The target was a bacterial cupin domain-containing protein, and the sequence shown may be one domain of it.

Target sequence: MSTEPRVLKFDDIEWVDESKNANAPKELIEKAKELGAGRKHVARGVGGLWCQYSTMPAGYHVPPHSHDQNELLIVVSGGCEVWPSGANGPSMELRAKDSVILAANHEYSFTCGDDGMEFFVLRPGDAAASFG

Starting minibinder sequence: EKFEMSAKFFKDLKELLDFLKKLEKDKGIKIDFEEIKKKKFPQLYETENVMVVVGRMIKEFMVYIKELID

Structure prediction before any mutation:
Amino acid sequence: MSTEPRVLKFDDIEWVDESKNANAPKELIEKAKELGAGRKHVARGVGGLWCQYSTMPAGYHVPPHSHDQNELLIVVSGGCEVWPSGANGPSMELRAKDSVILAANHEYSFTCGDDGMEFFVLRPGDAAASFG
Amino acid sequence: EKFEMSAKFFKDLKELLDFLKKLEKDKGIKIDFEEIKKKKFPQLYETENVMVVVGRMIKEFMVYIKELID
Repeated sequence: MSTEPRVLKFDDIEWVDESKNANAPKELIEKAKELGAGRKHVARGVGGLWCQYSTMPAGYHVPPHSHDQNELLIVVSGGCEVWPSGANGPSMELRAKDSVILAANHEYSFTCGDDGMEFFVLRPGDAAASFG
Repeated sequence: EKFEMSAKFFKDLKELLDFLKKLEKDKGIKIDFEEIKKKKFPQLYETENVMVVVGRMIKEFMVYIKELID
């Protein structure tokens, strides 16, 4: 099957409607919307590529969770403090242009820095988040 | 097995501490209140059946709870 080039314009991609997200607590979903956190599915299996854009405000914390696919998280702007072992052990700082590879089913958490964070996540397949 | 996840948000440290005291009793989890009072976040507390994360969410405090349900 041939695939023509496909331009994926940010402004044409809808924000994800998190109201149907069964994988996160309702209270966190509501708080995320109030605080302006959001994500867009840039590509969902387009040529075998899966890419999500996310934006989160300063101090936003994502509790320990994992995804059932390997992922590459690339910071575009701002940054975060990441705990690669969930919430235990040492943390690492990510800034713009930094990235982290997270193996499938590996729990991690992070807190966005004083400037918030914009980032992309690339995966080799569709992924479901697990907060446990 | 199955887990239930929830989050609660508090603007006031006293309200956070009161909630955590009740949570400690209700779930049999030991919380380090000295670290919470110092606002050292995030803090993780676990038993076999429950995980609790206490953190800062911008100008509020967040308590994330993951609990085994059967």

All structures and effects on binding described here were computed by a prediction model, not measured in a laboratory.

## Round 1: M57Y

M57, in the binder's third strand, packed against target L35 and Y60. Upon its mutation to tyrosine, the complex was predicted to form less readily. The variant had no reliable pose, and the starting design remained the reference, the best design so far. A rigid ring may fit this site less well than flexible methionine.

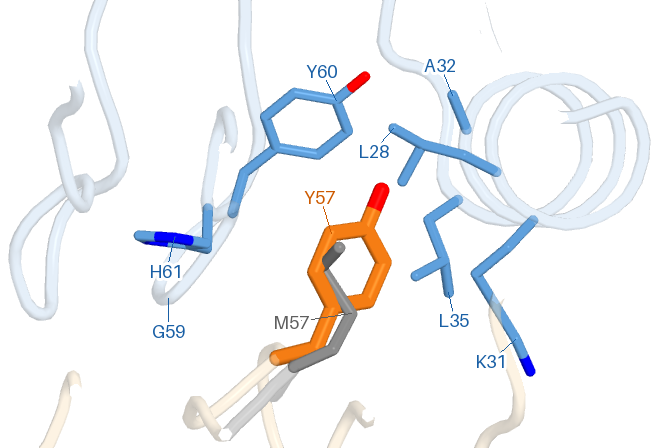
M57Y near target L35, Y60 and H61, with the old side chain gray, the new one orange and target residues blue. Dashes in these pictures mark polar contacts in a single prediction; the discussion ignores those that don't recur across predictions.

## Round 2: V53D

V53, also in the third strand, rested against target P64. With aspartate in its place, the target was expected to be held more weakly, and the mutation was dropped. No dependable binding geometry emerged. A carboxylate is costly to strip of water, and a proline ring probably offered little in return.

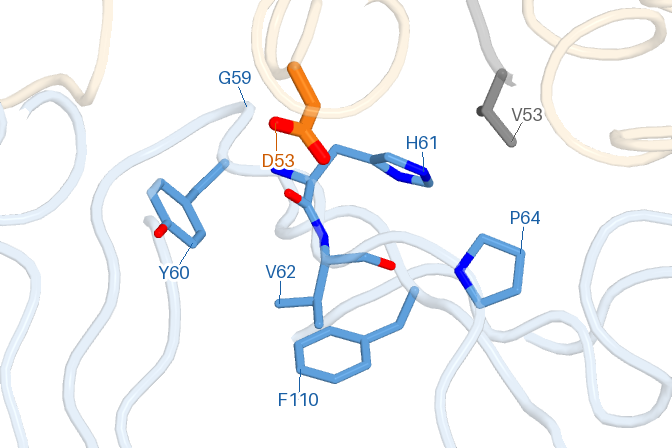
V53D, superposed on the reference pose, near target H61, V62 and P64.

## Round 3: S6N

S6, in the binder's first strand, only grazed target P25 and E27. The predicted affinity of S6N came out behind that of the reference, so serine stayed. The model could not place the variant with confidence. Such marginal contacts did not explain the loss, although asparagine is generally less suited to strands.

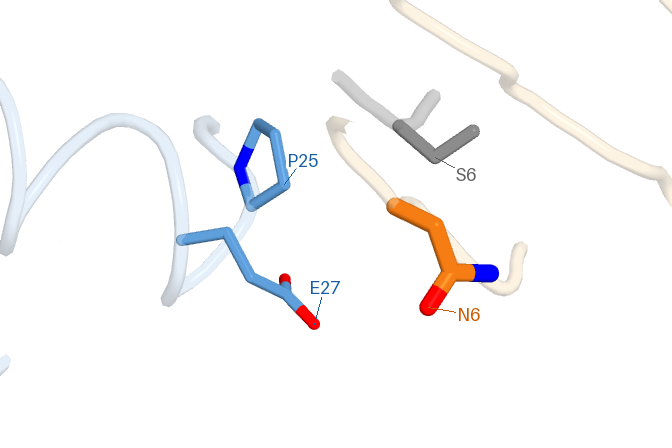
S6N beside target P25 and E27.

## Round 4: Y64E

Y64, in the binder's fourth strand, packed against target P25 and P63 and hydrogen-bonded to the backbone of target F131. According to the prediction, Y64E made the binder about as good at holding the target as before, and it was not retained.

E64 kept only the P25 contact. Binder M5, M51 and I58 lost contact with target F131, P64 and P57, respectively, while M5 reached target N23 and binder A7 reached P25. These gains may have offset the losses, or the tyrosine may have contributed less than its contacts suggested.

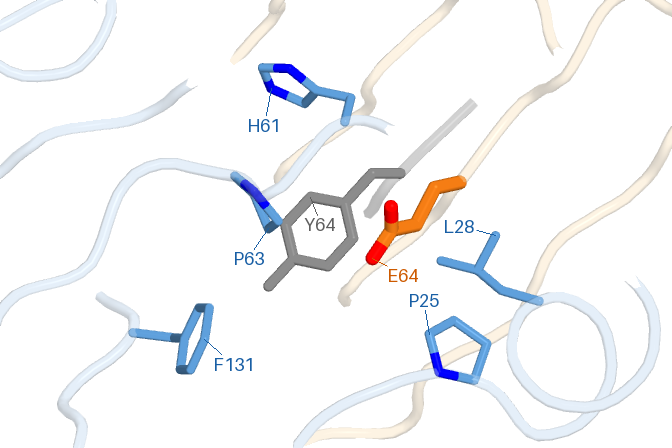
Y64E near target P25, P63 and F131.

## Round 5: I58T

I58, in the loop between the binder's third and fourth strands, lay against target L35 and P57. The model pointed to I58T as a gain for binding, and the variant became the reference.

T58 kept the L35 contact, gave up P57 and formed a backbone-to-backbone hydrogen bond with target G59. Binder M62 also gained packing against target P63. Threonine is branched like isoleucine but smaller, which may have let the two backbones approach each other.

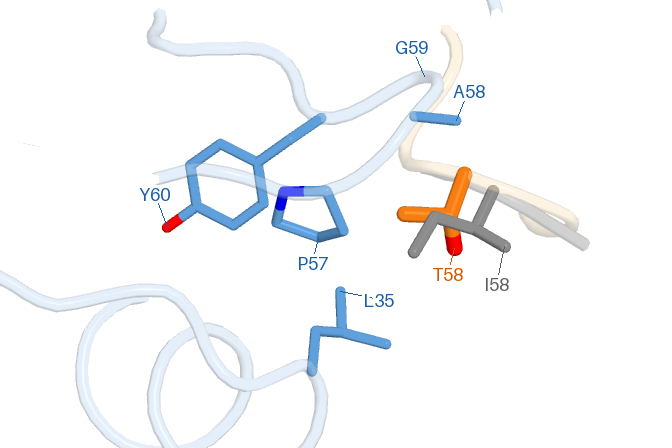
I58T near target L35, P57 and G59.

## Round 6: M5K and G55A

M5, in the binder's first strand, packed against target P25 and F131, whereas G55, in the third, had no consistent contact. With M5K and G55A together, predicted binding moved upward, and both were carried forward.

K5 preserved both contacts, plausibly through the hydrocarbon part of its side chain, and A55 now touched target H61. The added methyl group may have filled a small gap and steadied the strand, but neither mutation was tested alone.

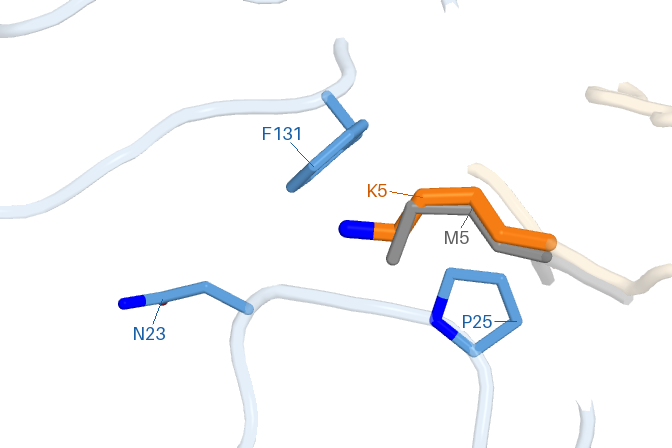
M5K near target N23, P25 and F131.

## Round 7: A55L

The newly introduced binder A55 sat against target H61. Upon mutation to leucine, the complex was predicted to form far less readily, so alanine was kept. The variant lacked a credible pose. The space beside H61 probably accommodated a methyl group but not a bulky, branched side chain.

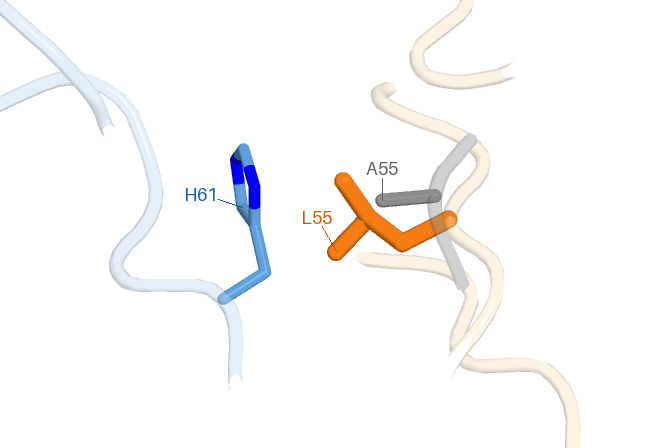
A55L beside target H61.

## Round 8: S6R and F9M

In the binder's first strand, S6 lightly brushed target P25 and E27, and F9 packed against E27, L28 and K31 of a target helix. With S6R and F9M in place, the modelled hold on the target was much weaker, and neither was adopted.

The binding geometry was uncertain. Losing a broad aromatic surface against the helix was a plausible cause, but position 6 had already appeared sensitive in round 3, and the two effects could not be separated.

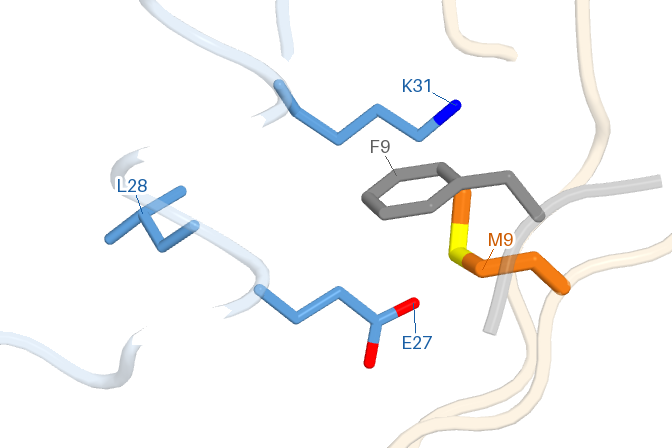
F9M near target E27, L28 and K31.

## Round 9: E60K

E60, in the binder's fourth strand, formed a salt bridge with target K31 while lying near the like-charged target E34. The computed affinity of E60K came out far behind that of the reference, which was left unchanged. No trustworthy pose was obtained. Charge reversal presumably turned attraction to K31 into repulsion, and any benefit near E34 did not compensate.

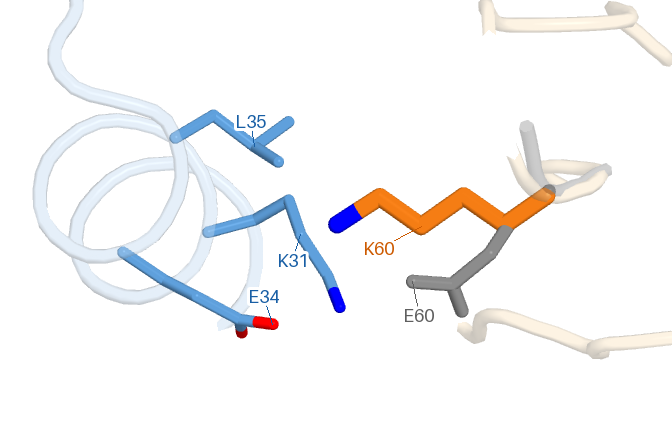
E60K, superposed on the reference pose, near target K31, E34 and L35.

## Round 10: L44Q

L44, in the binder's second strand, packed against A87 and N88 in a target loop. According to the prediction, L44Q made the binder better at holding the target, and this variant became the reference.

Q44 still packed against A87, and it added a hydrogen bond to that residue's backbone and a backbone-mediated hydrogen bond with N88. Binder F3 also came into contact with target G132. Glutamine likely suited the loop because its amide could pair with exposed backbone groups, which a leucine side chain cannot do.

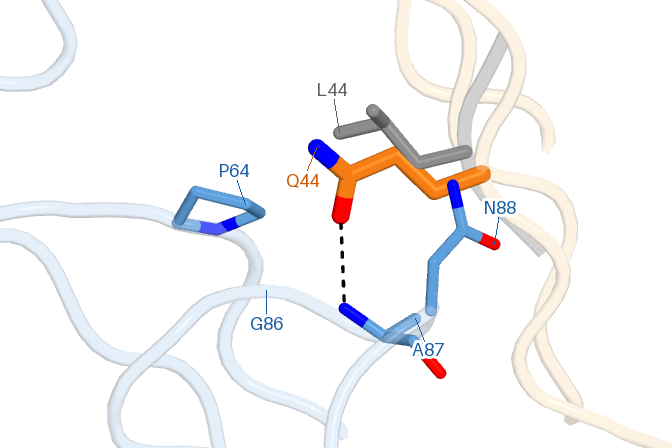
L44Q near target G86, A87 and N88.

## Round 11: M57Q and D70N

Binder M57 now packed against target L35, Y60 and H61, while the C-terminal D70 made no lasting contact. In the model, M57Q with D70N amounted to a loss for binding, and the pair was discarded.

Q57 kept all three contacts and hydrogen-bonded to the H61 backbone, while N70 remained unengaged. Binder A7 replaced F9 against target L28, and binder Q44 and V53 gained packing against target N88 and A87, respectively. The new hydrogen bond may not have repaid the cost of placing an amide against nonpolar surface, though D70N could not be ruled out.

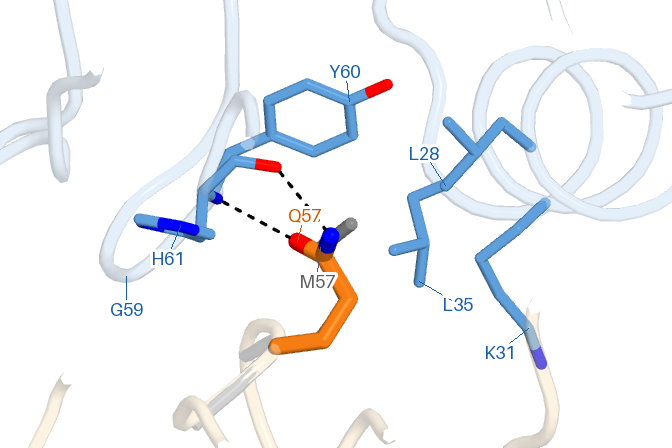
M57Q near target L35, Y60 and H61.

## Round 12: G28K

G28, in a binder loop, had no persistent contact with the target. Predicted binding showed no clear movement with G28K, and the reference stood. K28 made no steady contact either, so its charge probably had no target partner.

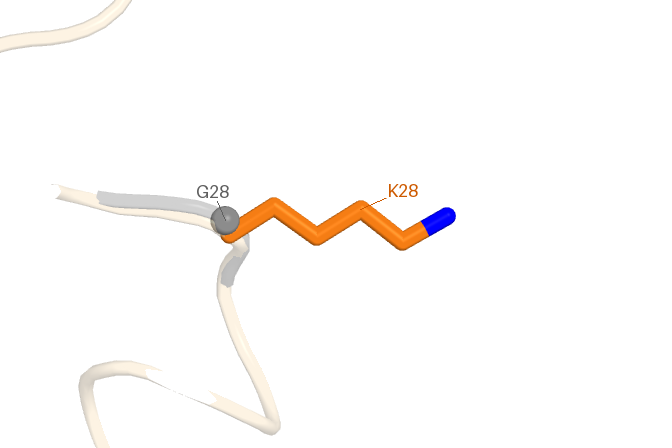
G28K, with no target residue close enough to be drawn.

## Round 13: K21E

K21, in the binder's first helix, did not engage the target. Upon its mutation to glutamate, the complex was predicted to form about as readily, and lysine was kept. E21 also stayed out of contact, although binder K66 gained packing against target G132. Unlike at position 60, charge reversal was tolerated, presumably because it disturbed no pairing across the interface.

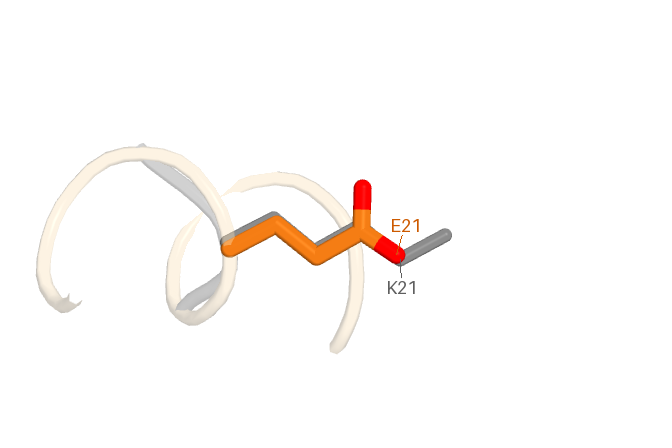
K21E, with no target residue near enough to be shown.

## Round 14: D12T

D12, in a loop after the binder's first strand, lacked a stable target contact. With threonine there, the target was expected to be held about equally tightly, and the mutation was not carried forward. T12 formed no regular contact, suggesting that the interface did not rely on this charge.

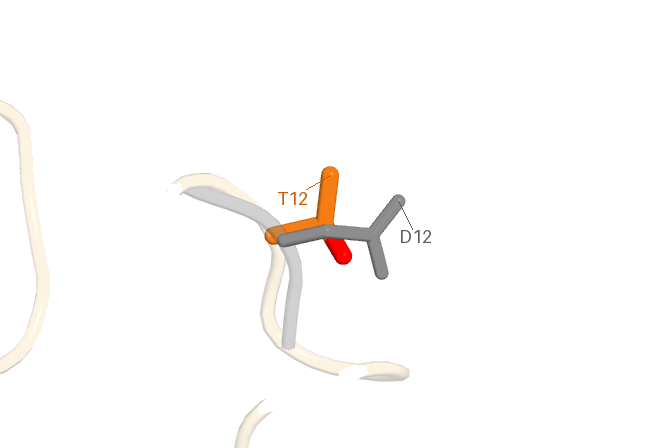
D12T, with no target residue within drawing range.

## Round 15: S6T and M57Q

Binder S6 skimmed target P25 and E27, and binder M57 lay against target L35, Y60 and H61. The predicted affinity of the variant carrying S6T and M57Q fell behind that of the reference, and both were set aside.

T6 made the same faint contacts as serine, and Q57 again added its hydrogen bond to the H61 backbone. Binder A7 once more took over target L28 from F9. Binder V53 and T58 gained contacts with target A87 and Y60, respectively, and binder F3 lost target G132. The resemblance to round 11 pointed toward M57Q, although S6T may have contributed.

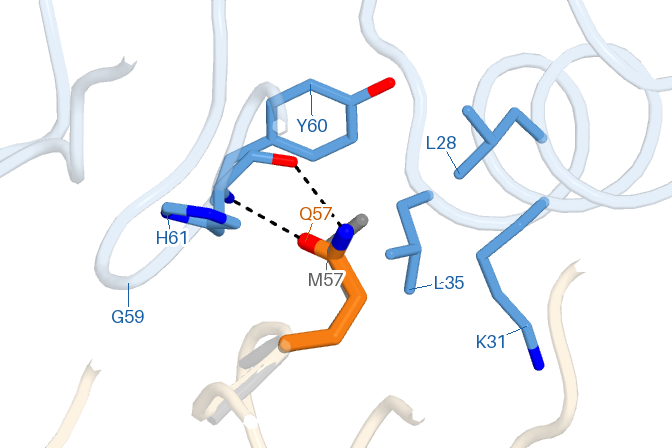
M57Q amid target L28, L35, Y60 and H61.

## Round 16: K39R and M57Q

K39, in a binder loop, had no steady target partner, and M57 contacted target L35, Y60 and H61. According to the prediction, K39R with M57Q made the binder worse at holding the target, so the reference was retained.

R39 stayed off the interface, while Q57 and the surrounding contacts changed as in round 11. M57Q was never tested alone, but its decline with three different partners made it the likeliest cause. Together with M57Y, this suggested a preference for a flexible, nonpolar side chain.

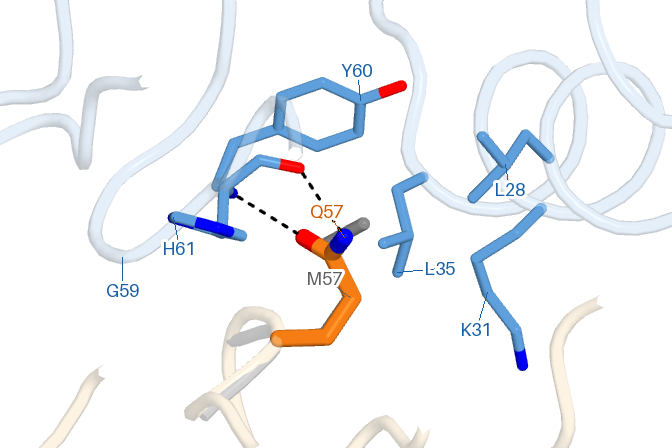
M57Q beside target L35, G59, Y60 and H61.

## Round 17: F3I

F3, in the binder's first strand, packed against G132 at the target's C terminus. The model indicated that F3I was essentially neutral for binding, and phenylalanine was kept. I3 preserved the contact, which apparently did not require an aromatic ring.

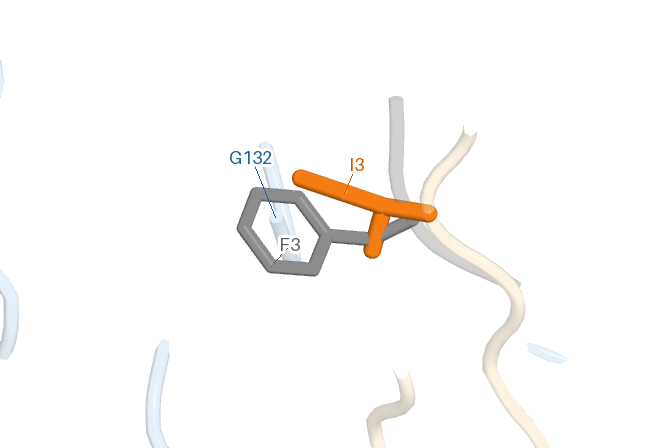
F3I beside target G132.

## Final design and target preferences

The best design overall was that of round 10, carrying M5K, L44Q, G55A and I58T. It was predicted to bind far better than the starting design, with a confidently modelled interface.

Final sequence: EKFEKSAKFFKDLKELLDFLKKLEKDKGIKIDFEEIKKKKFPQQYETENVMVVVARMTKEFMVYIKELID

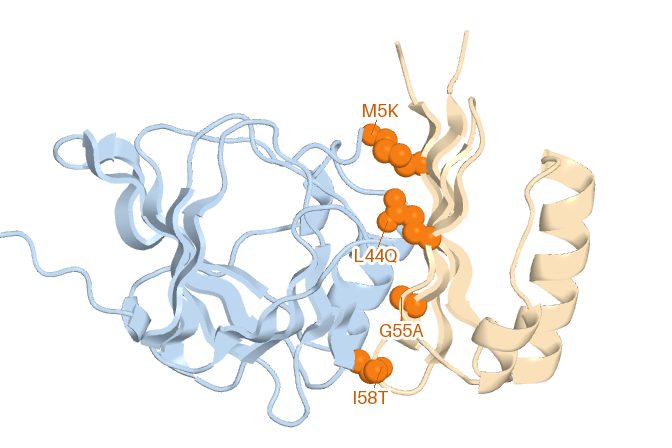
The final complex, with the target pale blue, the binder pale orange and side chains that differ from the start shown as orange spheres.

The predictions favored a binder that combined closely fitted nonpolar packing with hydrogen bonds at the target's loops and strand edge. Packing called for valine at binder position 53 against target P64, a small side chain at 55 against target H61, and methionine at 57 against target L35, Y60 and H61. Binder F9 on the target helix also appeared worth keeping, although it was never changed alone. The favored polar residues were glutamine at 44 for the target A87–N88 loop, threonine at 58 beside target G59, and glutamate at 60 opposite target K31.

Binder P42, M51 and M62, and the salt bridge from binder K66 to target E107, contributed contacts but were not tested. Interface positions 3, 5 and 64 accepted the substitutions tried, as did the noncontacting positions 12, 21 and 28. The predictions argued against bulk at 55, a positive charge at 60, aspartate at 53, asparagine at 6, and tyrosine or, probably, glutamine at 57.